Tuning a helical minibinder against a VCBS repeat protein

The starting design is an 81-residue minibinder that lays its second and fourth helices against a VCBS repeat-containing protein from a Chitinophagaceae bacterium. The target sequence may be just one domain of that protein. All structures and binding effects here are computed estimates, and confirming them would take experiments.

Target: MIDARLNNNRVKGFSEQRLPESMYELFDFVDDNKQVKQLGRGDYYLIGKRYKISDNTIGLLMFGSDDKISTSSQLFVWDIKAGKIVQTVYLAASYGDEEGFSNAISYLEDVNGDKKMDIVNITCSSDYSSKKKYQVASTIYVFNGQRFIATKQKADLKKYPAQCK

Starting binder: MSEIEKFIEELIELARKGKLLEITRRLFRYQLTVDELPEILKGIKEVEEILKKKDEKMARDFQIMSAFILGDYIEKARKSQ

On the binder's helix 2, L20, L21, T24 and R25 gather around M23 and L26 on a target helix, while F28 and R29 reach toward the target's strands. On helix 4, D61 hydrogen bonds to the target's S22, I64 and M65 cover the loop around its P20, and F68 lies on its I47, G48 and L60. Binder D72 forms a salt bridge with target R50. Each round mutates the best design so far and is judged against it.

Round 1 tries I64→Q on helix 4, and the prediction is weaker binding. Isoleucine rests against the target's Q17 and P20, whereas the glutamine variant has no reliable placement. A proline ring offers a nonpolar surface, which a polar amide probably covers less well.

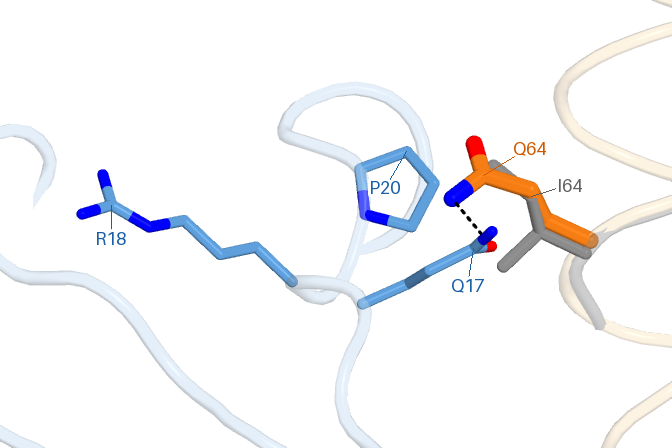
I64→Q beside target Q17, R18 and P20, with the old side chain in gray, the new one in orange and target residues in blue. Dashes in these pictures mark polar contacts in a single prediction; the text follows the consensus of the predictions, so the two can differ.

In round 2, the L20→R variant is dropped, with far worse predicted binding. This helix 2 leucine leans on the target's M23, and with arginine the complex can't be modelled with confidence. The likely problem is a charge where a greasy methionine favors a greasy partner.

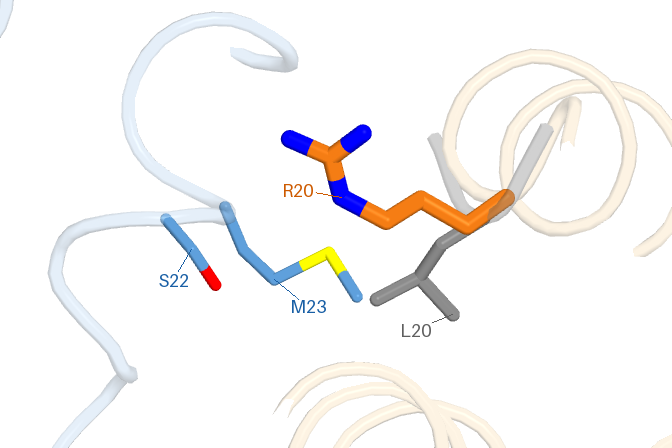
L20→R near target S22 and M23.

Following T24→A in round 3, the modelled complex shows impaired binding. Threonine touches both M23 and L26 of the target, but alanine reaches only M23, and binder M65 also loses target L19. The smaller side chain seems to leave this spot underfilled.

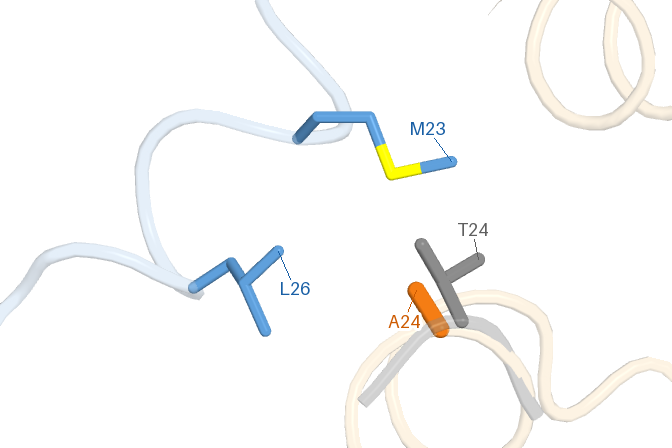
T24→A with target M23 and L26.

Round 4 combines L21→K + D61→E + I64→K, and predicted binding falls sharply. The original residues supply packing on the target's M23, E25 and L26, the hydrogen bond to its S22, and cover for its P20. No trustworthy pose emerges, so the blame can't be divided, though another polar residue at binder position 64 echoes round 1.

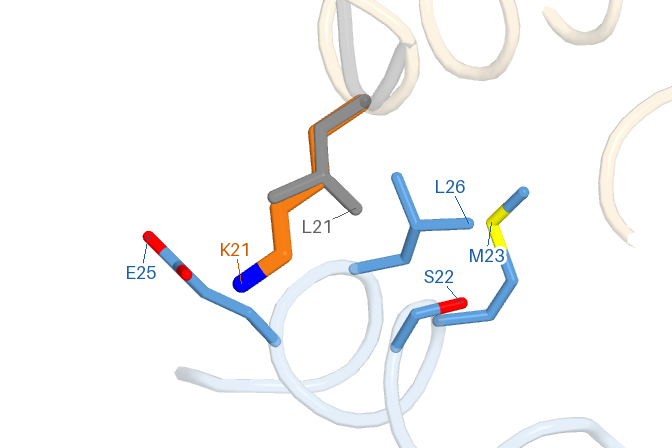
L21→K near target S22, M23, E25 and L26, with the variant laid onto the earlier pose.

The F28→V + F68→Q + I69→R + D72→L variant of round 5 is also expected to bind far worse. It replaces the phenylalanines that flank target L60, removes the salt bridge to target R50, and puts a positive charge at a position grazing that same arginine. Any of these could contribute, and the pose is too uncertain to say more.

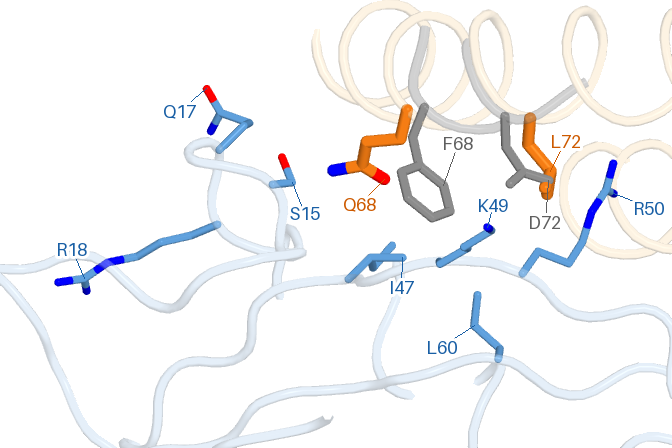
F68→Q and D72→L laid onto the earlier pose, near target residues including I47, K49, R50 and L60.

Following T24→I in round 6, the complex shows improved predicted binding, and this becomes the best design so far. Isoleucine keeps threonine's branched shape but is larger and wholly nonpolar. It contacts target L26, though no longer M23, and binder R29 picks up target I80. Taken with the alanine result, this suggests that the position rewards hydrophobic bulk.

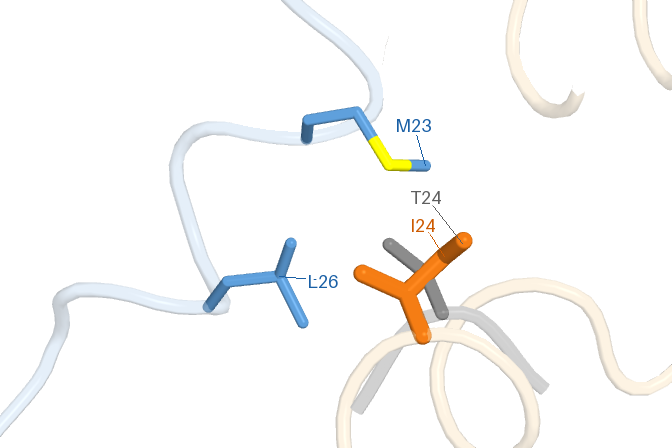
T24→I with target M23 and L26.

Round 7 tests D72→W, and the computed verdict is weaker binding. In the current design the aspartate only brushes the target's K49 and R50. Tryptophan lies against both, while binder R29 loses target I80. The extra contact doesn't pay, perhaps because an acid suits this positively charged patch better than a bulky ring.

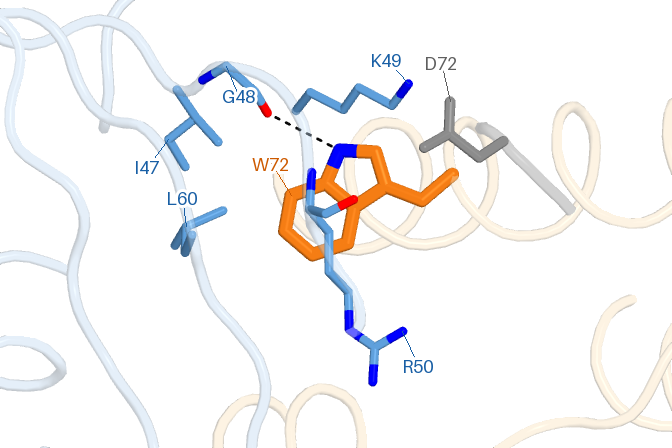
D72→W near target I47, G48, K49, R50 and L60.

Round 8's R25→M + R29→V + M65→W + F68→M variant is discarded, with much worse predicted binding. The arginines had been lying along target W78 and nearby residues, M65 on target L19, M23 and I47, and F68 on the target's strands. With both helices altered and no dependable pose, no single mutation can be held responsible.

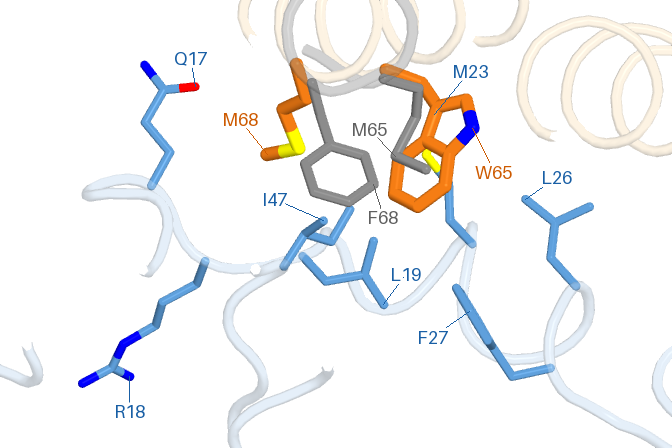
M65→W and F68→M among target residues including L19, M23, F27 and I47.

Following Q63→E in round 9, predicted binding is essentially unchanged. Neither side chain at this helix 4 position makes steady contact with the target, so the new charge has no obvious partner. The glutamine stays.

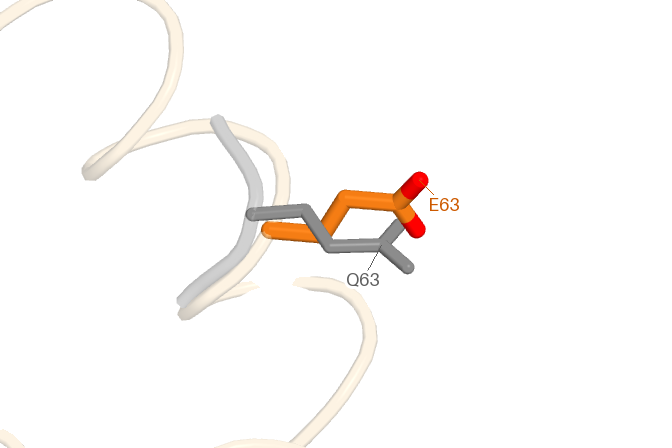
Q63→E, with no target residue close enough to draw.

Round 10 makes F28→L, predicted binding improves, and the mutation is carried forward. Leucine keeps the packing on target L60 and W78 but loses a backbone hydrogen bond involving target R50. Elsewhere, binder I24 gains target M23, binder M65 loses target I47, and binder R29 trades packing on target W78 and I80 for a hydrogen bond to the K81 backbone. A smaller hydrophobe may let helix 2 settle more comfortably, although the contacts alone are a mixed picture.

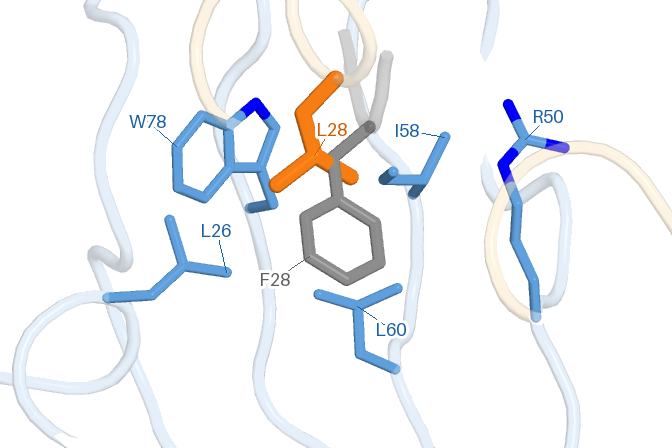
F28→L among target L26, R50, I58, L60 and W78.

The Y73→F variant in round 11 brings no predicted gain or loss and isn't adopted. The helix 4 tyrosine packs against target R50 and hydrogen bonds to it, while phenylalanine, lacking the hydroxyl, holds no steady contact. That hydrogen bond is apparently worth little.

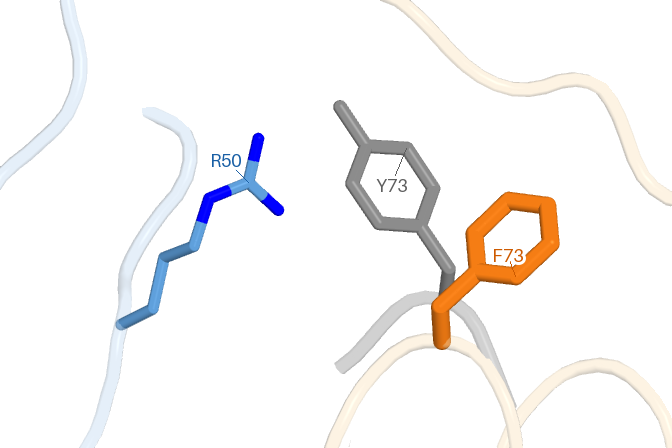
Y73→F beside target R50.

Following L21→K + R29→N + I40→M + Y73→F in round 12, the modelled complex shows improved binding, and all four mutations are kept. K21 exchanges leucine's packing for a salt bridge with target E25, while binder R25 loses its own bridge to that glutamate. N29 gives up arginine's hydrogen bonds to the target backbone, instead bonding to target W78 and touching I80. F73 now rests on target R50, binder F68 gains target M62, and M40 on helix 3 has no steady contact. The credit belongs to the group, but it shows that L21→K, also part of round 4, can be accommodated.

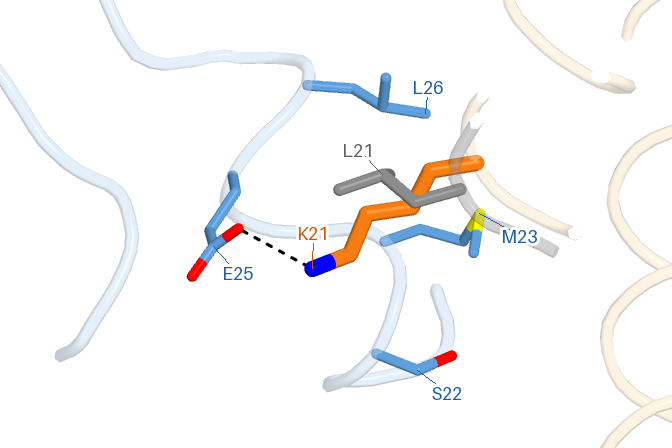
L21→K near target S22, M23, E25 and L26.

Round 13 brings V34→L + E56→P + A67→G, and the prediction is again stronger binding, making this the best design so far. Position 34 is on helix 3 and the others are on helix 4. None touches the target steadily before or after, so contacts don't explain the gain. An effect on the binder's own shape is possible.

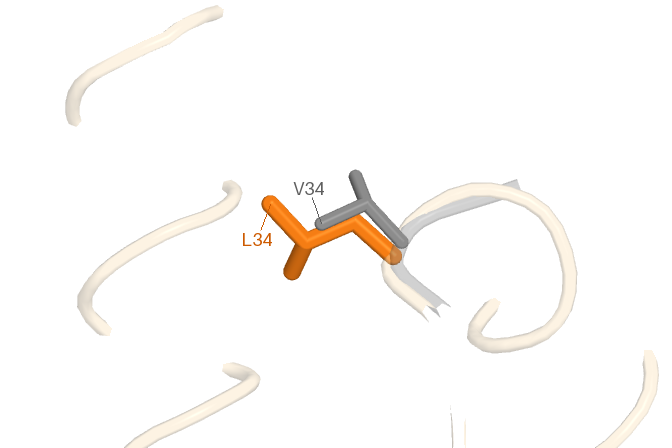
V34→L, with no target residue close enough to draw.

In round 14, the F68→L variant is a clear drop, predicted to bind far worse. Phenylalanine spans the target's I47, G48, L60 and M62, and leucine retains only I47. Binder I24, L28 and F73 also lose their contacts with target M23, I58 and R50, respectively. Glycine has no side chain, so G48 probably leaves a flat floor that a broad ring covers well. The same swap that helped at binder position 28 is costly here.

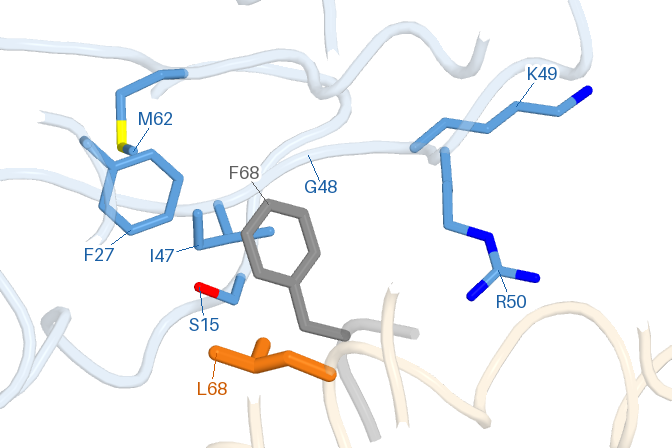
F68→L with target residues including F27, I47, G48, R50 and M62.

Following N29→M + M65→F + F68→I in round 15, predicted binding is badly impaired. The binder shifts, and I68 lies on target Q17, P20 and I47, away from G48, L60 and M62. F65 adds target I47, but M29 can't keep the hydrogen bond to target W78, and binder L20 and I24 come off target M23. Losing the ring at 68 is a plausible cause, though the other mutations may share in it.

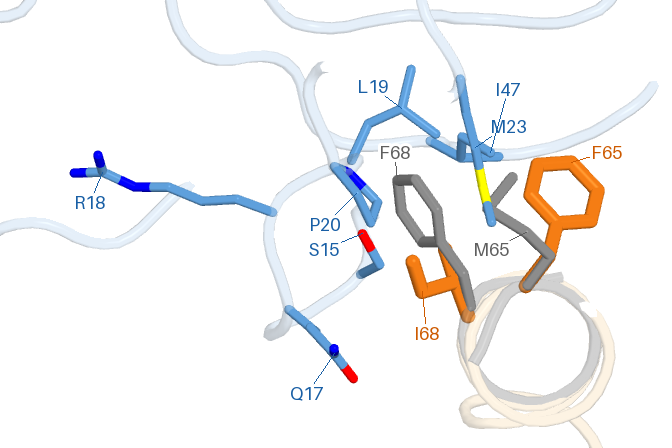
F68→I and M65→F near target residues including Q17, L19, P20, M23 and I47, with the old binder laid onto the new pose.

Round 16 tries K21→A + I64→M + F68→K, and computed binding is much weaker. A21 still touches target E25 but can't form a salt bridge, and M64 only skims the loop around target P20. K68 keeps target I47 and G48 while losing L60 and M62, and binder L28 slips off target I58 and L60. A lysine seems a poor match for this nonpolar surface, though its effect isn't isolated.

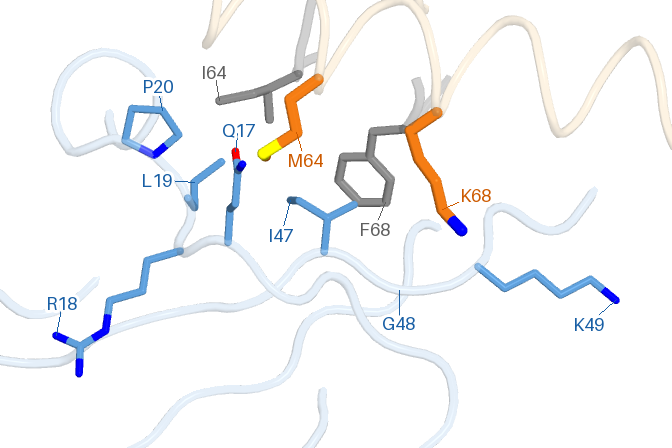
F68→K and I64→M near target residues including Q17, P20, I47 and G48.

Round 17's L28→Y + N29→D + F68→L + F73→Q variant is set aside, with far worse predicted binding. It changes the residues facing target I58, L60, W78 and R50 all at once, and no convincing pose results. F68→L was already very costly alone, so this says little about the other three.

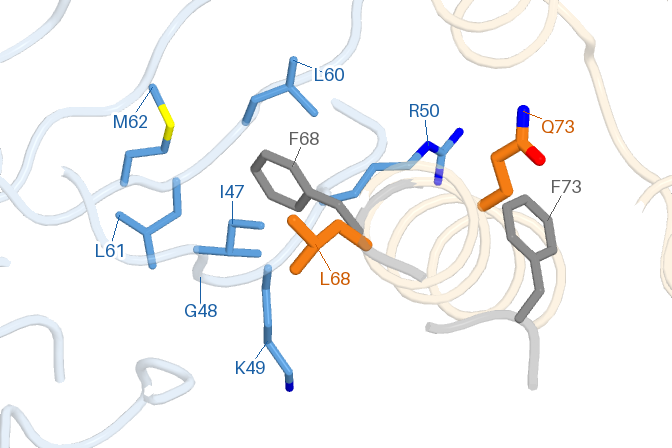
F68→L and F73→Q laid onto the earlier pose, near target residues including I47, G48, R50, L60 and M62.

The best design overall comes from round 13. It carries L21→K + T24→I + F28→L + R29→N + V34→L + I40→M + E56→P + A67→G + Y73→F, has a confidently modelled interface, and is predicted to bind far better than the start.

Final binder: MSEIEKFIEELIELARKGKLKEIIRRLLNYQLTLDELPEMLKGIKEVEEILKKKDPKMARDFQIMSGFILGDFIEKARKSQ

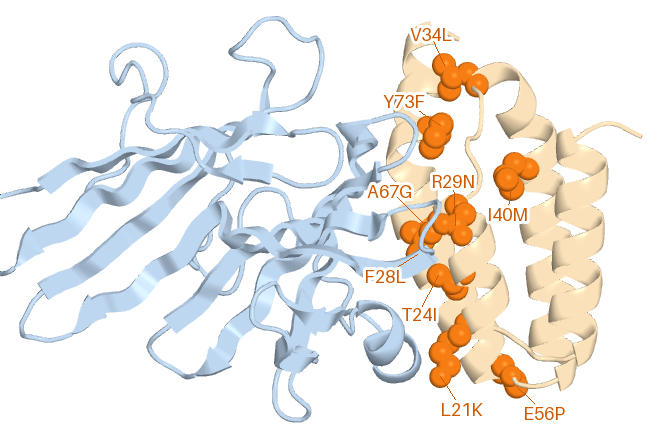
The whole final complex, with the target in pale blue, the binder in pale orange and side chains that differ from the start as orange spheres.

For this target, the predictions favor a nonpolar center with well-fitted side chains. Binder position 68 wants phenylalanine over the target's I47, G48, L60 and M62, and every variant that replaced it fared far worse. The target's M23 and L26 favor leucine at binder position 20 and isoleucine at 24. At 28, leucine is preferred to phenylalanine against target L60 and W78. Binder I64 suits the target's P20, with M65 alongside on target L19 and M23, although position 65 was never changed alone.

Around that center, the favored design uses polar contacts: binder K21 to target E25, N29 to W78, D61 to S22, and Q31 to the D55 backbone. None was tested in isolation. Binder position 73 takes either tyrosine or phenylalanine near target R50. The models advise against arginine at binder position 20, alanine at 24, glutamine at 64, tryptophan at 72 and, above all, giving up the ring at 68.